# Nanobody variants against a putative Halieaceae thioredoxin

The target is a putative thioredoxin from Halieaceae.

Target sequence: MSFKRHWLALLLLLLGFSVQAESVKEGQLAPALNLPLLGARADESMSLEALRGKVVYLDFWASWCGPCRLSFPQLEALRQELGPRGFEVLAVNVDEFEDDALAFLDAIPVTYPVVRDADADSPARYGILGMPTGLLLDREGVVKRVHQGYRRSDGEKLRKEIVQLLESTE

Starting nanobody, numbered sequentially rather than by an antibody scheme: EVQLVESGGGLVQPGGSLTLSCAASGFDFSIFFMAWYRQAPGKKRELVAGIDRSGRARYMDSVKGRFTISRDNAKNSVYLQMNSLRAEDTAVYYCAAIARSSVFYRYWGQGTLVTVSS

Co-folded model of the target and the binder:
């Protein structure tokens, strides 16, 4: 009857397979994330679901990322100021060697949670192309801003965006 | 298209040696951080060794002194020389290429099986 139709259907099924990483955009729910804490508490994990109800800055970073040395002290200061109002930072580490991430934190200590993505799989799920990249999430986990890179002047802009979201009833 | 093709896996006796190769194409190999990972049955994939663009190598403690990572930028290849092999080294070995810059990429090869058994 139709060997060509079976061939075409089989070929279309094979060609229909695709793997694509799409950048997370403003207005989208952030993909799920549940990763072990960095270092001695690695038997514990943190998820974005556990942070629902808070405004979250989801920060993708690595010890080899130069601008991350600028962002961490400013994020810590923002967390100290705005944490009581419902702001949190969740930092996702993608270093190949965990000791490099630990040395970074010894030099630049922070109080916000840091999780470890040992395989660096989460950047692809979020479409992260560079470090640092931060996603500002509202209390429902919806991405409101995407921050690529980090400059010294970005802290004040970020602060205004966080306060706006904290004052929202959404 | 980025490709990483591992070769050199096989069956080897404890105490033996094996050399893994990874041939790279589709990107500027000379500027990438290159690494070997491994995944034993029922375990999470783990880093074994890495080598930066200048040829500086680093190793996980479990393989330090037994394994040597090297690269040949002219051949777009990274190697893992494995000596004094143990049963615990049995795993699928993966080549990885990482761009460590303002543009982050991580690429994986298909893997090559190493079995250490008497």
């Amino acid at each position: 009857m139709s060997f060509k139709r079976h061939w075409l259907a089989l070929l279309l099924l094979l060609l229909g397979f695709s793997v694509q990483a799409e950048s997370v955009k403003e207005g989208q729910l952030a993909p799920a994330l549940n990763l072990p804490l960095l270092g001695a508490r690695a038997d514990e994990s943190m998820s974005l679901e556990a942070l629902r109800g808070k405004v979250v800055y989801l920060d993708f970073w690595a010890s080899w990322c130069g601008p991350c040395r600028l962002s961490f002290p400013q994020l810590e200061a923002l967390r100290q100021e705005l944490g009581p109002r419902g702001f949190e930072v969740l930092a996702v580490n993608v270093d190949e060697f965990e000791d490099d991430a630990l040395a970074f934190l010894d030099a630049i200590p922070v109080t916000y949670p840091v999780v470890r993505d040992a395989d660096a799989d989460s950047p692809a799920r979020y479409g992260i192309l560079g470090m640092p990249t931060g996603l500002l999430l509202d209390r429902e986990g919806v991405v409101k801003r995407v921050h690529q890179g980090y400059r010294r002047s970005d802290g004040e802009k970020l602060r205004k965006e966080i306060v706006q979201l904290l004052e929202s009833t959404e | 298209e980025v490709q990483l093709v591992e070769s050199g896996g096989g069956l080897v006796q404890p105490g033996g040696s094996l050399t893994l190769s990874c041939a790279a194409s589709g990107f500027d190999f000379s500027i990438f951080f290159m690494a070997w990972y491994r995944q034993a049955p029922g375990k999470k994939r783990e880093l074994v060794a890495g080598i930066d663009r200048s040829g500086r190598a680093r190793y996980m403690d479990s393989v330090k002194g037994r394994f040597t990572i090297s690269r040949d930028n002219a051949k777009n290849s990274v190697y893992l020389q494995m000596n004094s092999l143990r049963a615990e080294d049995t795993a699928v070995y993966y080549c990885a290429a990482i761009a460590r810059s303002s543009v982050f990429y991580r690429y994986w090869g298909q893997g090559t099986l190493v079995t250490v058994s008497s």

All structures and effects here are computed predictions, with no experiment to confirm them.

## CDR3 and the target's W64 and L129 loops

Trial 1 makes the swap F104Y in the binder's CDR3, and predicted affinity increases. Both rings lie against target W64, V94, P123 and M131, with a backbone hydrogen bond to L129. Tyrosine also reaches target G130, while binder R106 gains contact with target A120. The slightly longer aromatic probably fills this mostly nonpolar patch better. This variant becomes the template, the running best on which further swaps are made.

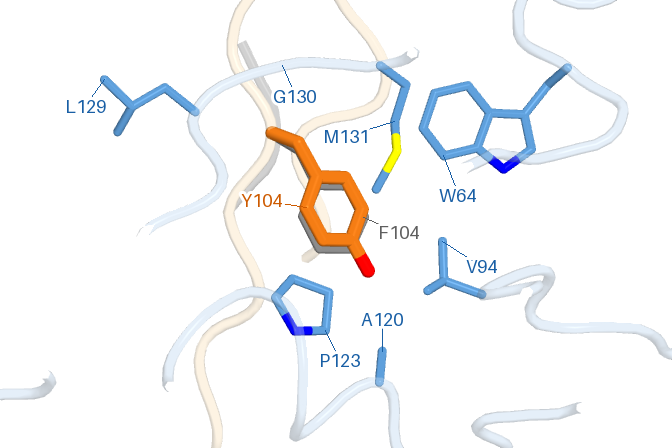
F104Y beside target W64, P123, G130 and M131, with the old side chain gray, the new one orange and target residues blue. Dashes in these pictures mark polar contacts in a single prediction; the text follows the consensus of the predictions, so the two can differ.

Trial 2 combines R58M in CDR2 with Y104S, for a large predicted loss. The binder cannot be placed reliably, so its new contacts are unknown. Methionine cannot reproduce R58's salt bridge to target D100, and serine has no ring to offer. Either swap could be responsible.

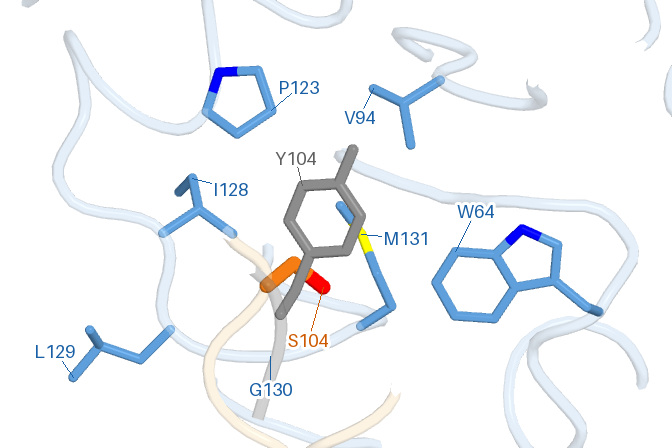
Y104S, laid onto the template's pose, near target W64, P123 and M131.

Trial 3, Y105R in CDR3, is predicted to be harmless but brings no gain, so the template stays. Tyrosine only grazes target L129, and arginine does little more at I128 and L129. Binder F33 picks up target F97 without evident benefit.

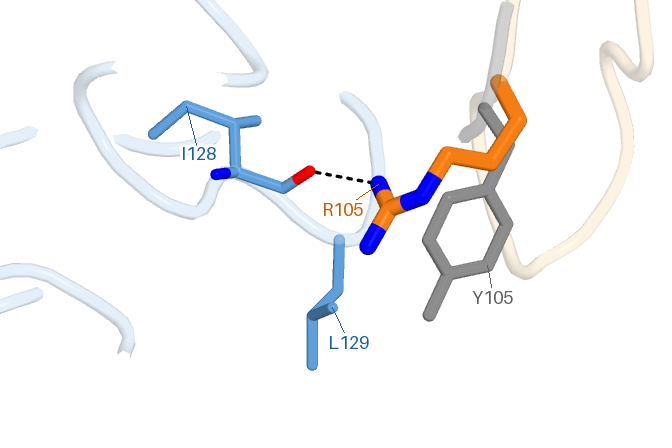
Y105R with target I128 and L129.

Trial 4 pairs Y104L with R106K, also in CDR3, and comes out far behind in the prediction. Leucine touches only target L129, giving up the tyrosine's broad footprint. Lysine keeps a hydrogen bond to the target's D119 backbone but loses arginine's links to V94, E96 and A120. The salt bridge from framework R45 to target D119 goes too. The two swaps' shares cannot be separated.

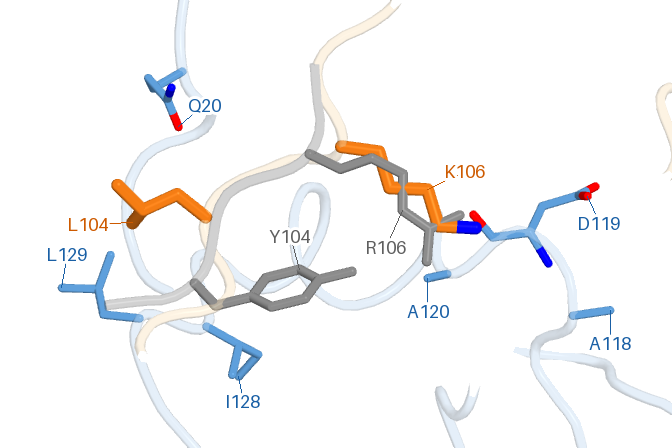
Y104L and R106K, with the old binder laid onto the new pose, near target D119, A120 and L129.

## Around the target's acidic E96, D100 and D119

Trial 5 introduces R100Y in CDR3, and predicted affinity decreases sharply. R100 rests against target W64 and forms a salt bridge with E96, whereas the variant has no dependable binding geometry. Tyrosine could suit a tryptophan neighbour, but it lacks the charge to pair with glutamate, a plausible cause.

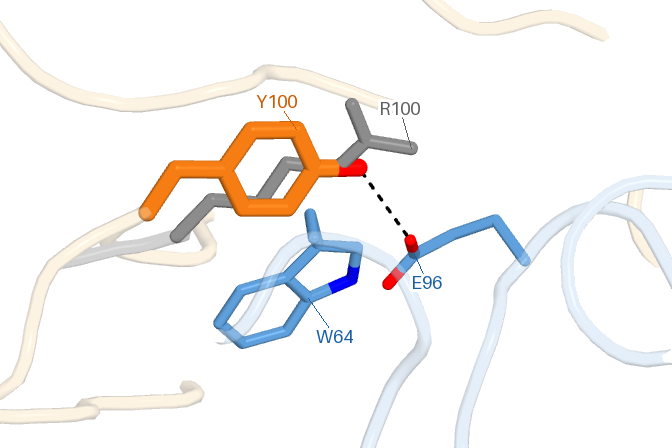
R100Y with target W64 and E96.

Trial 6, R58K with R106K, is predicted to be harmful. K58 retains target F97 and D100 and adds a salt bridge to D99. K106, however, loses E96 and merely brushes D119 and A120. Binder R45 and M60 also lose their respective links to target D119 and F97. The contacts cast more suspicion on position 106, though neither swap is isolated. Keeping the charges is evidently not enough.

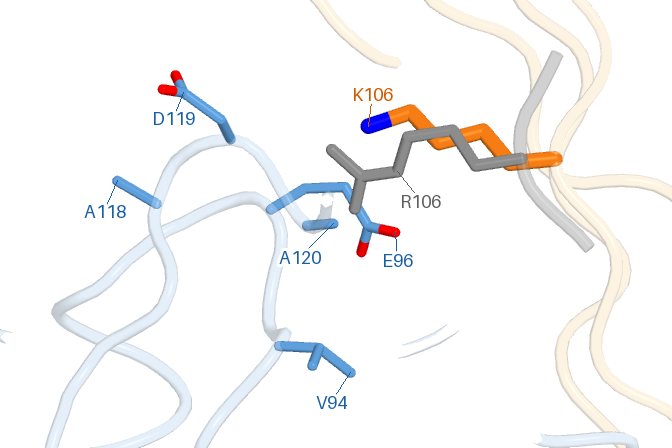
R106K with target V94, E96, D119 and A120.

## The CDR2 and CDR3 margins

Trial 7, A99R in CDR3, leaves predicted affinity about level and is not kept. Both side chains only skim target W64, so the added length and charge appear to find no partner.

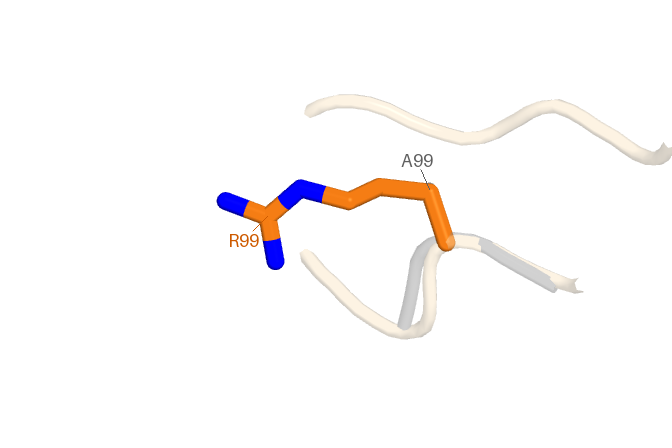
A99R, with no target residue close enough to draw.

Trial 8 combines A99R with R53D in CDR2 and comes out ahead in the prediction. Both swaps enter the template. Position 53 has no stable target contact before or after, position 99 remains marginal, and binder Y104 loses target V94, so the contacts do not explain the gain. Since A99R alone is neutral, R53D seems to matter, by itself or together with R99.

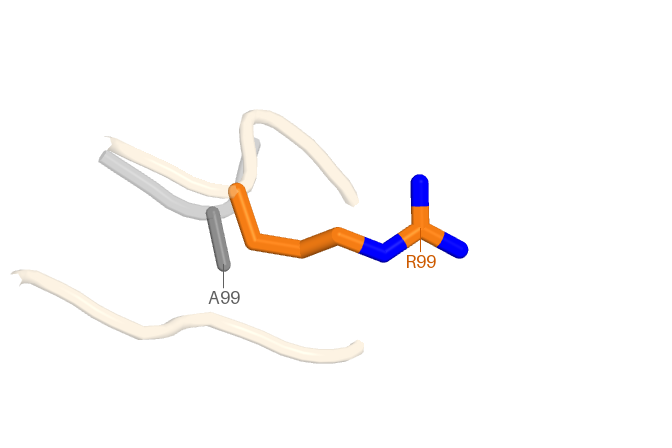
A99R in trial 8, with no target residue within drawing range.

## The CDR3 arginines facing E96

Trial 9 tests R106D, a large predicted loss. Arginine pairs with target E96 and lies against A120, while aspartate holds on to nothing. The binder shifts, and its K44 replaces R45 as the partner of target D119. A short, negative side chain is probably repelled by this acidic surface.

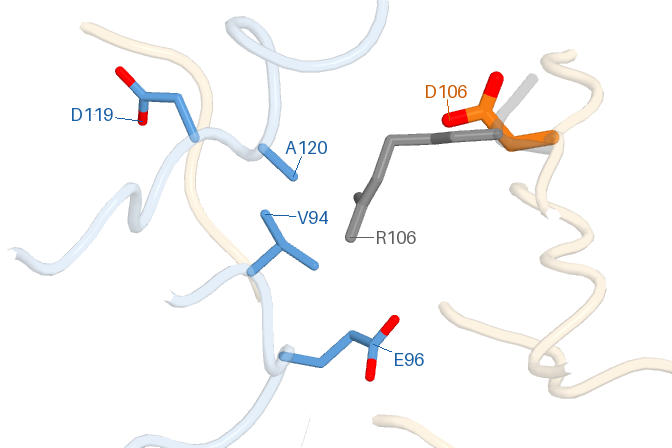
R106D with target E96, D119 and A120.

Trial 10 tries R106A, and predicted affinity decreases, though less severely. Alanine likewise loses target E96 and A120. Framework W108 now meets A120, and binder R45 trades its salt bridge with target D119 for a hydrogen bond to that residue's backbone. The comparison suggests that removing the long side chain has one cost and adding negative charge another.

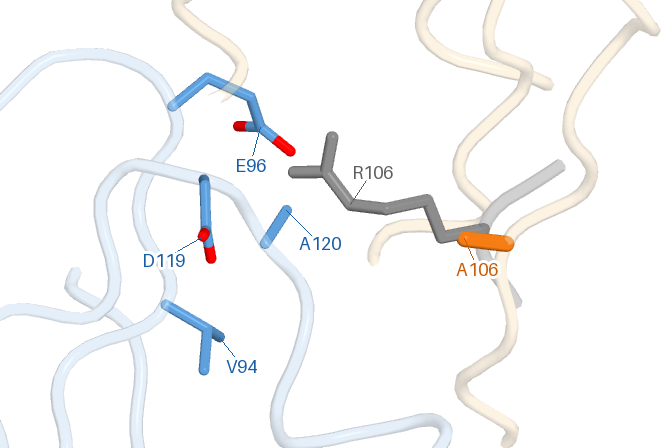
R106A with target E96, D119 and A120.

Trial 11 joins R100Y to S101K and is predicted to be very harmful. Y100 keeps contact with target W64 but has no salt bridge to E96. K101 loses serine's faint contact with target W64 and M131. R100Y is already costly alone on an earlier template, so the lysine's part is unclear.

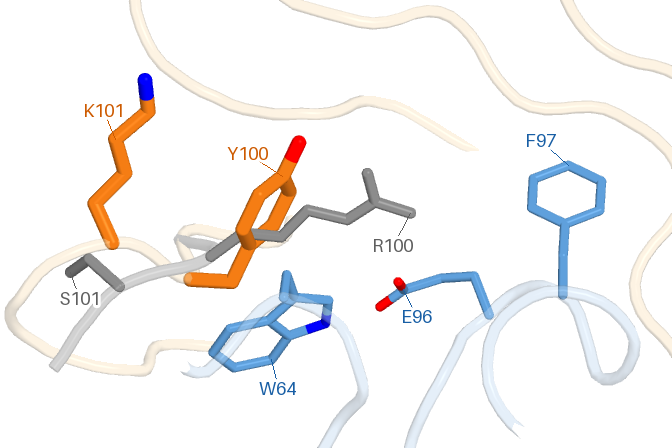
R100Y and S101K with target W64, E96 and F97.

## The target backbone from L129 to M131

Trial 12 makes S54G in CDR2 together with Y105R, giving a predicted gain, and both are carried forward. Neither serine nor glycine at 54 engages the target consistently. Nor does Y105 in this template, but R105 lies along target L129 and hydrogen-bonds to its backbone, a natural role for a long hydrogen-bond donor. That may explain the gain, but Y105R is neutral in trial 3, so neither swap earns sole credit.

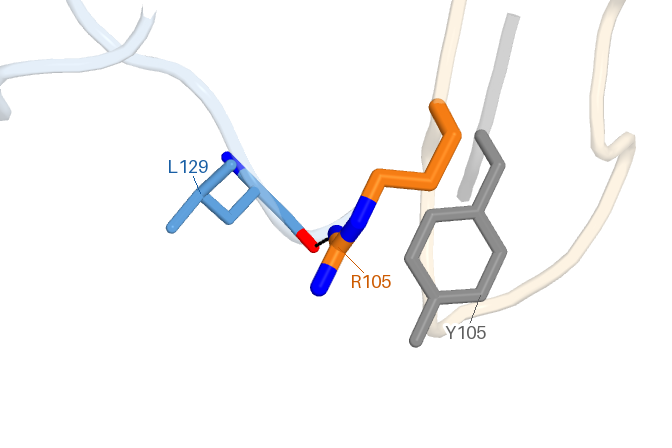
Y105R with target L129.

Trial 13, F33Y in CDR1 plus Y104A, falls far behind in the prediction. Position 33 touches target E96 with either ring. Alanine at 104 reaches only target V94 and P123, losing W64, G130, M131 and the backbone bond to L129. Binder R105 also loses its hydrogen bond to L129, and binder S102 switches backbone partner from M131 to G130. New contacts from binder R106 to target E96 and A118 do not compensate. The missing ring is the likelier cause, though it is not tested alone.

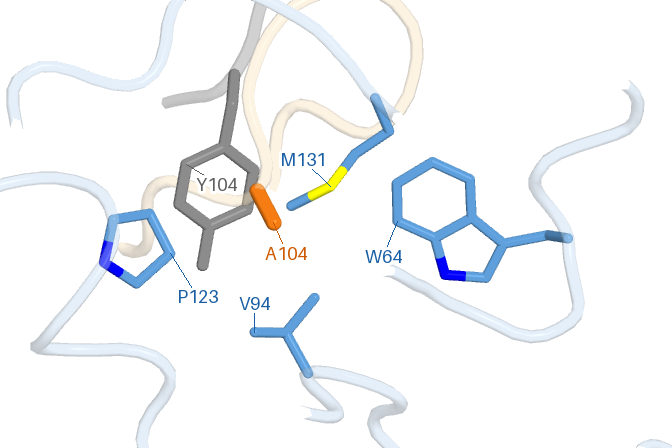
Y104A, with the old binder laid onto the new pose, near target W64, V94, P123 and M131.

## The surfaces around target F97 and A120

Trial 14 combines G50Y in CDR2 with S101N, and predicted affinity decreases steeply. Glycine scarcely reaches target F97, while tyrosine presses against both E96 and F97. Binder F33 and M60 lose their respective contacts with those residues, which suggests crowding. Meanwhile N101 has no lasting target contact, and binder S102 loses its backbone bond to target M131, so either swap may contribute.

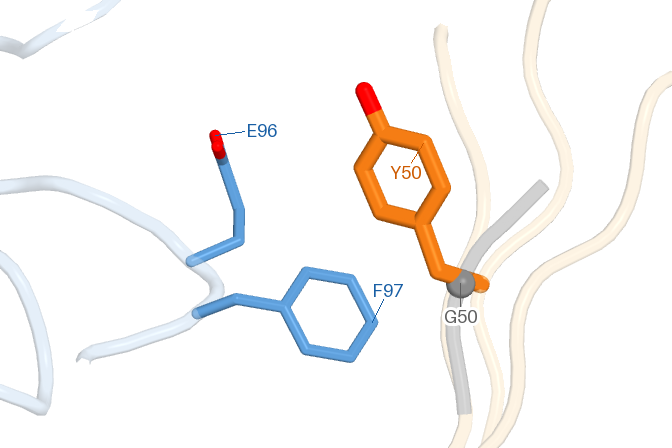
G50Y with target E96 and F97.

Trial 15, R58W, brings a large predicted loss. Arginine lies against target F97 and pairs with D100 on a helix, whereas the variant yields no trustworthy placement. Tryptophan might seem a good partner for phenylalanine, but it gives up the salt bridge and may be too bulky here.

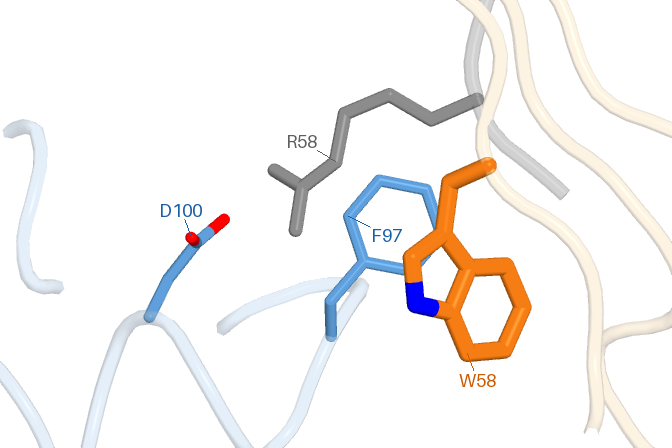
R58W with target F97 and D100.

Trial 16, R106F, is predicted to be harmless, and with no gain the template keeps arginine. Phenylalanine retains target A120 without the E96 salt bridge, and binder Y104 gains target I128. That salt bridge therefore looks dispensable when a large side chain still covers A120, which lysine, alanine and aspartate all fail to do.

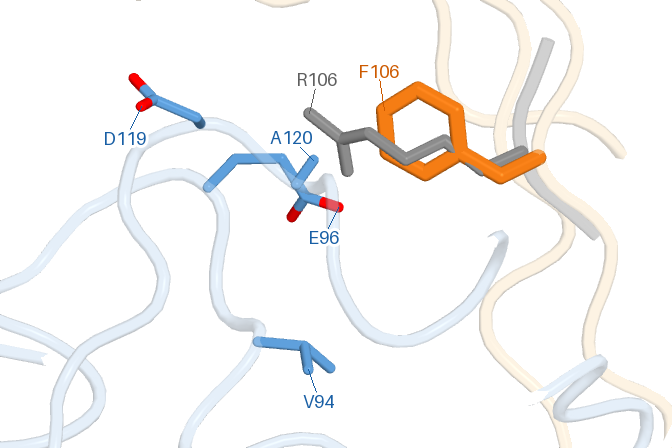
R106F with target V94, E96, D119 and A120.

## What the interface favors

The best design is the template from trial 12, carrying R53D, S54G, A99R, F104Y and Y105R. It comes out far ahead of the start in the prediction, with a confidently modelled interface.

Final sequence: EVQLVESGGGLVQPGGSLTLSCAASGFDFSIFFMAWYRQAPGKKRELVAGIDDGGRARYMDSVKGRFTISRDNAKNSVYLQMNSLRAEDTAVYYCAAIRRSSVYRRYWGQGTLVTVSS

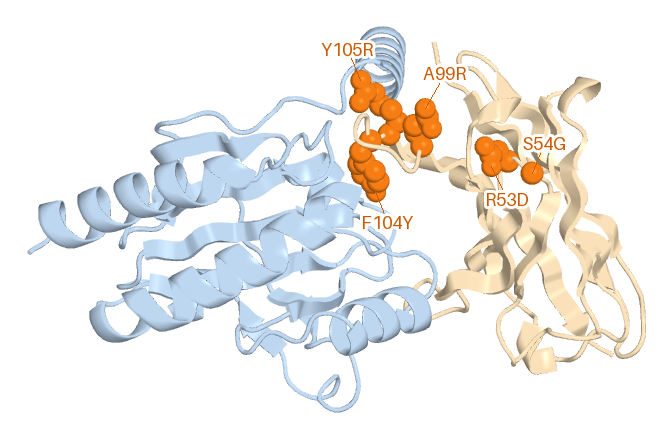
The final complex, with the target pale blue, the binder pale orange and side chains that differ from the start as orange spheres.

The predictions favor an aromatic at binder position 104, preferably tyrosine, against target W64, P123, G130 and M131. Around it, binder S102, Y104 and R105 hydrogen-bond to the target backbone at L129 and M131. They also favor arginine at binder positions 58 and 100, each combining an aromatic contact with a salt bridge: target F97 and D100 for the first, W64 and E96 for the second. Position 106 does best with a large side chain against target A120, with arginine and phenylalanine about equal.

Binder F33, L47, M60 and I98 support the interface around target E96 and F97, while R45 and W108 meet target D119. The predictions argue against small or acidic residues at 106, tryptophan at 58 and tyrosine at 100. On the weaker evidence of paired swaps, they also discourage removing the ring at 104, adding bulk at 50 or replacing S101.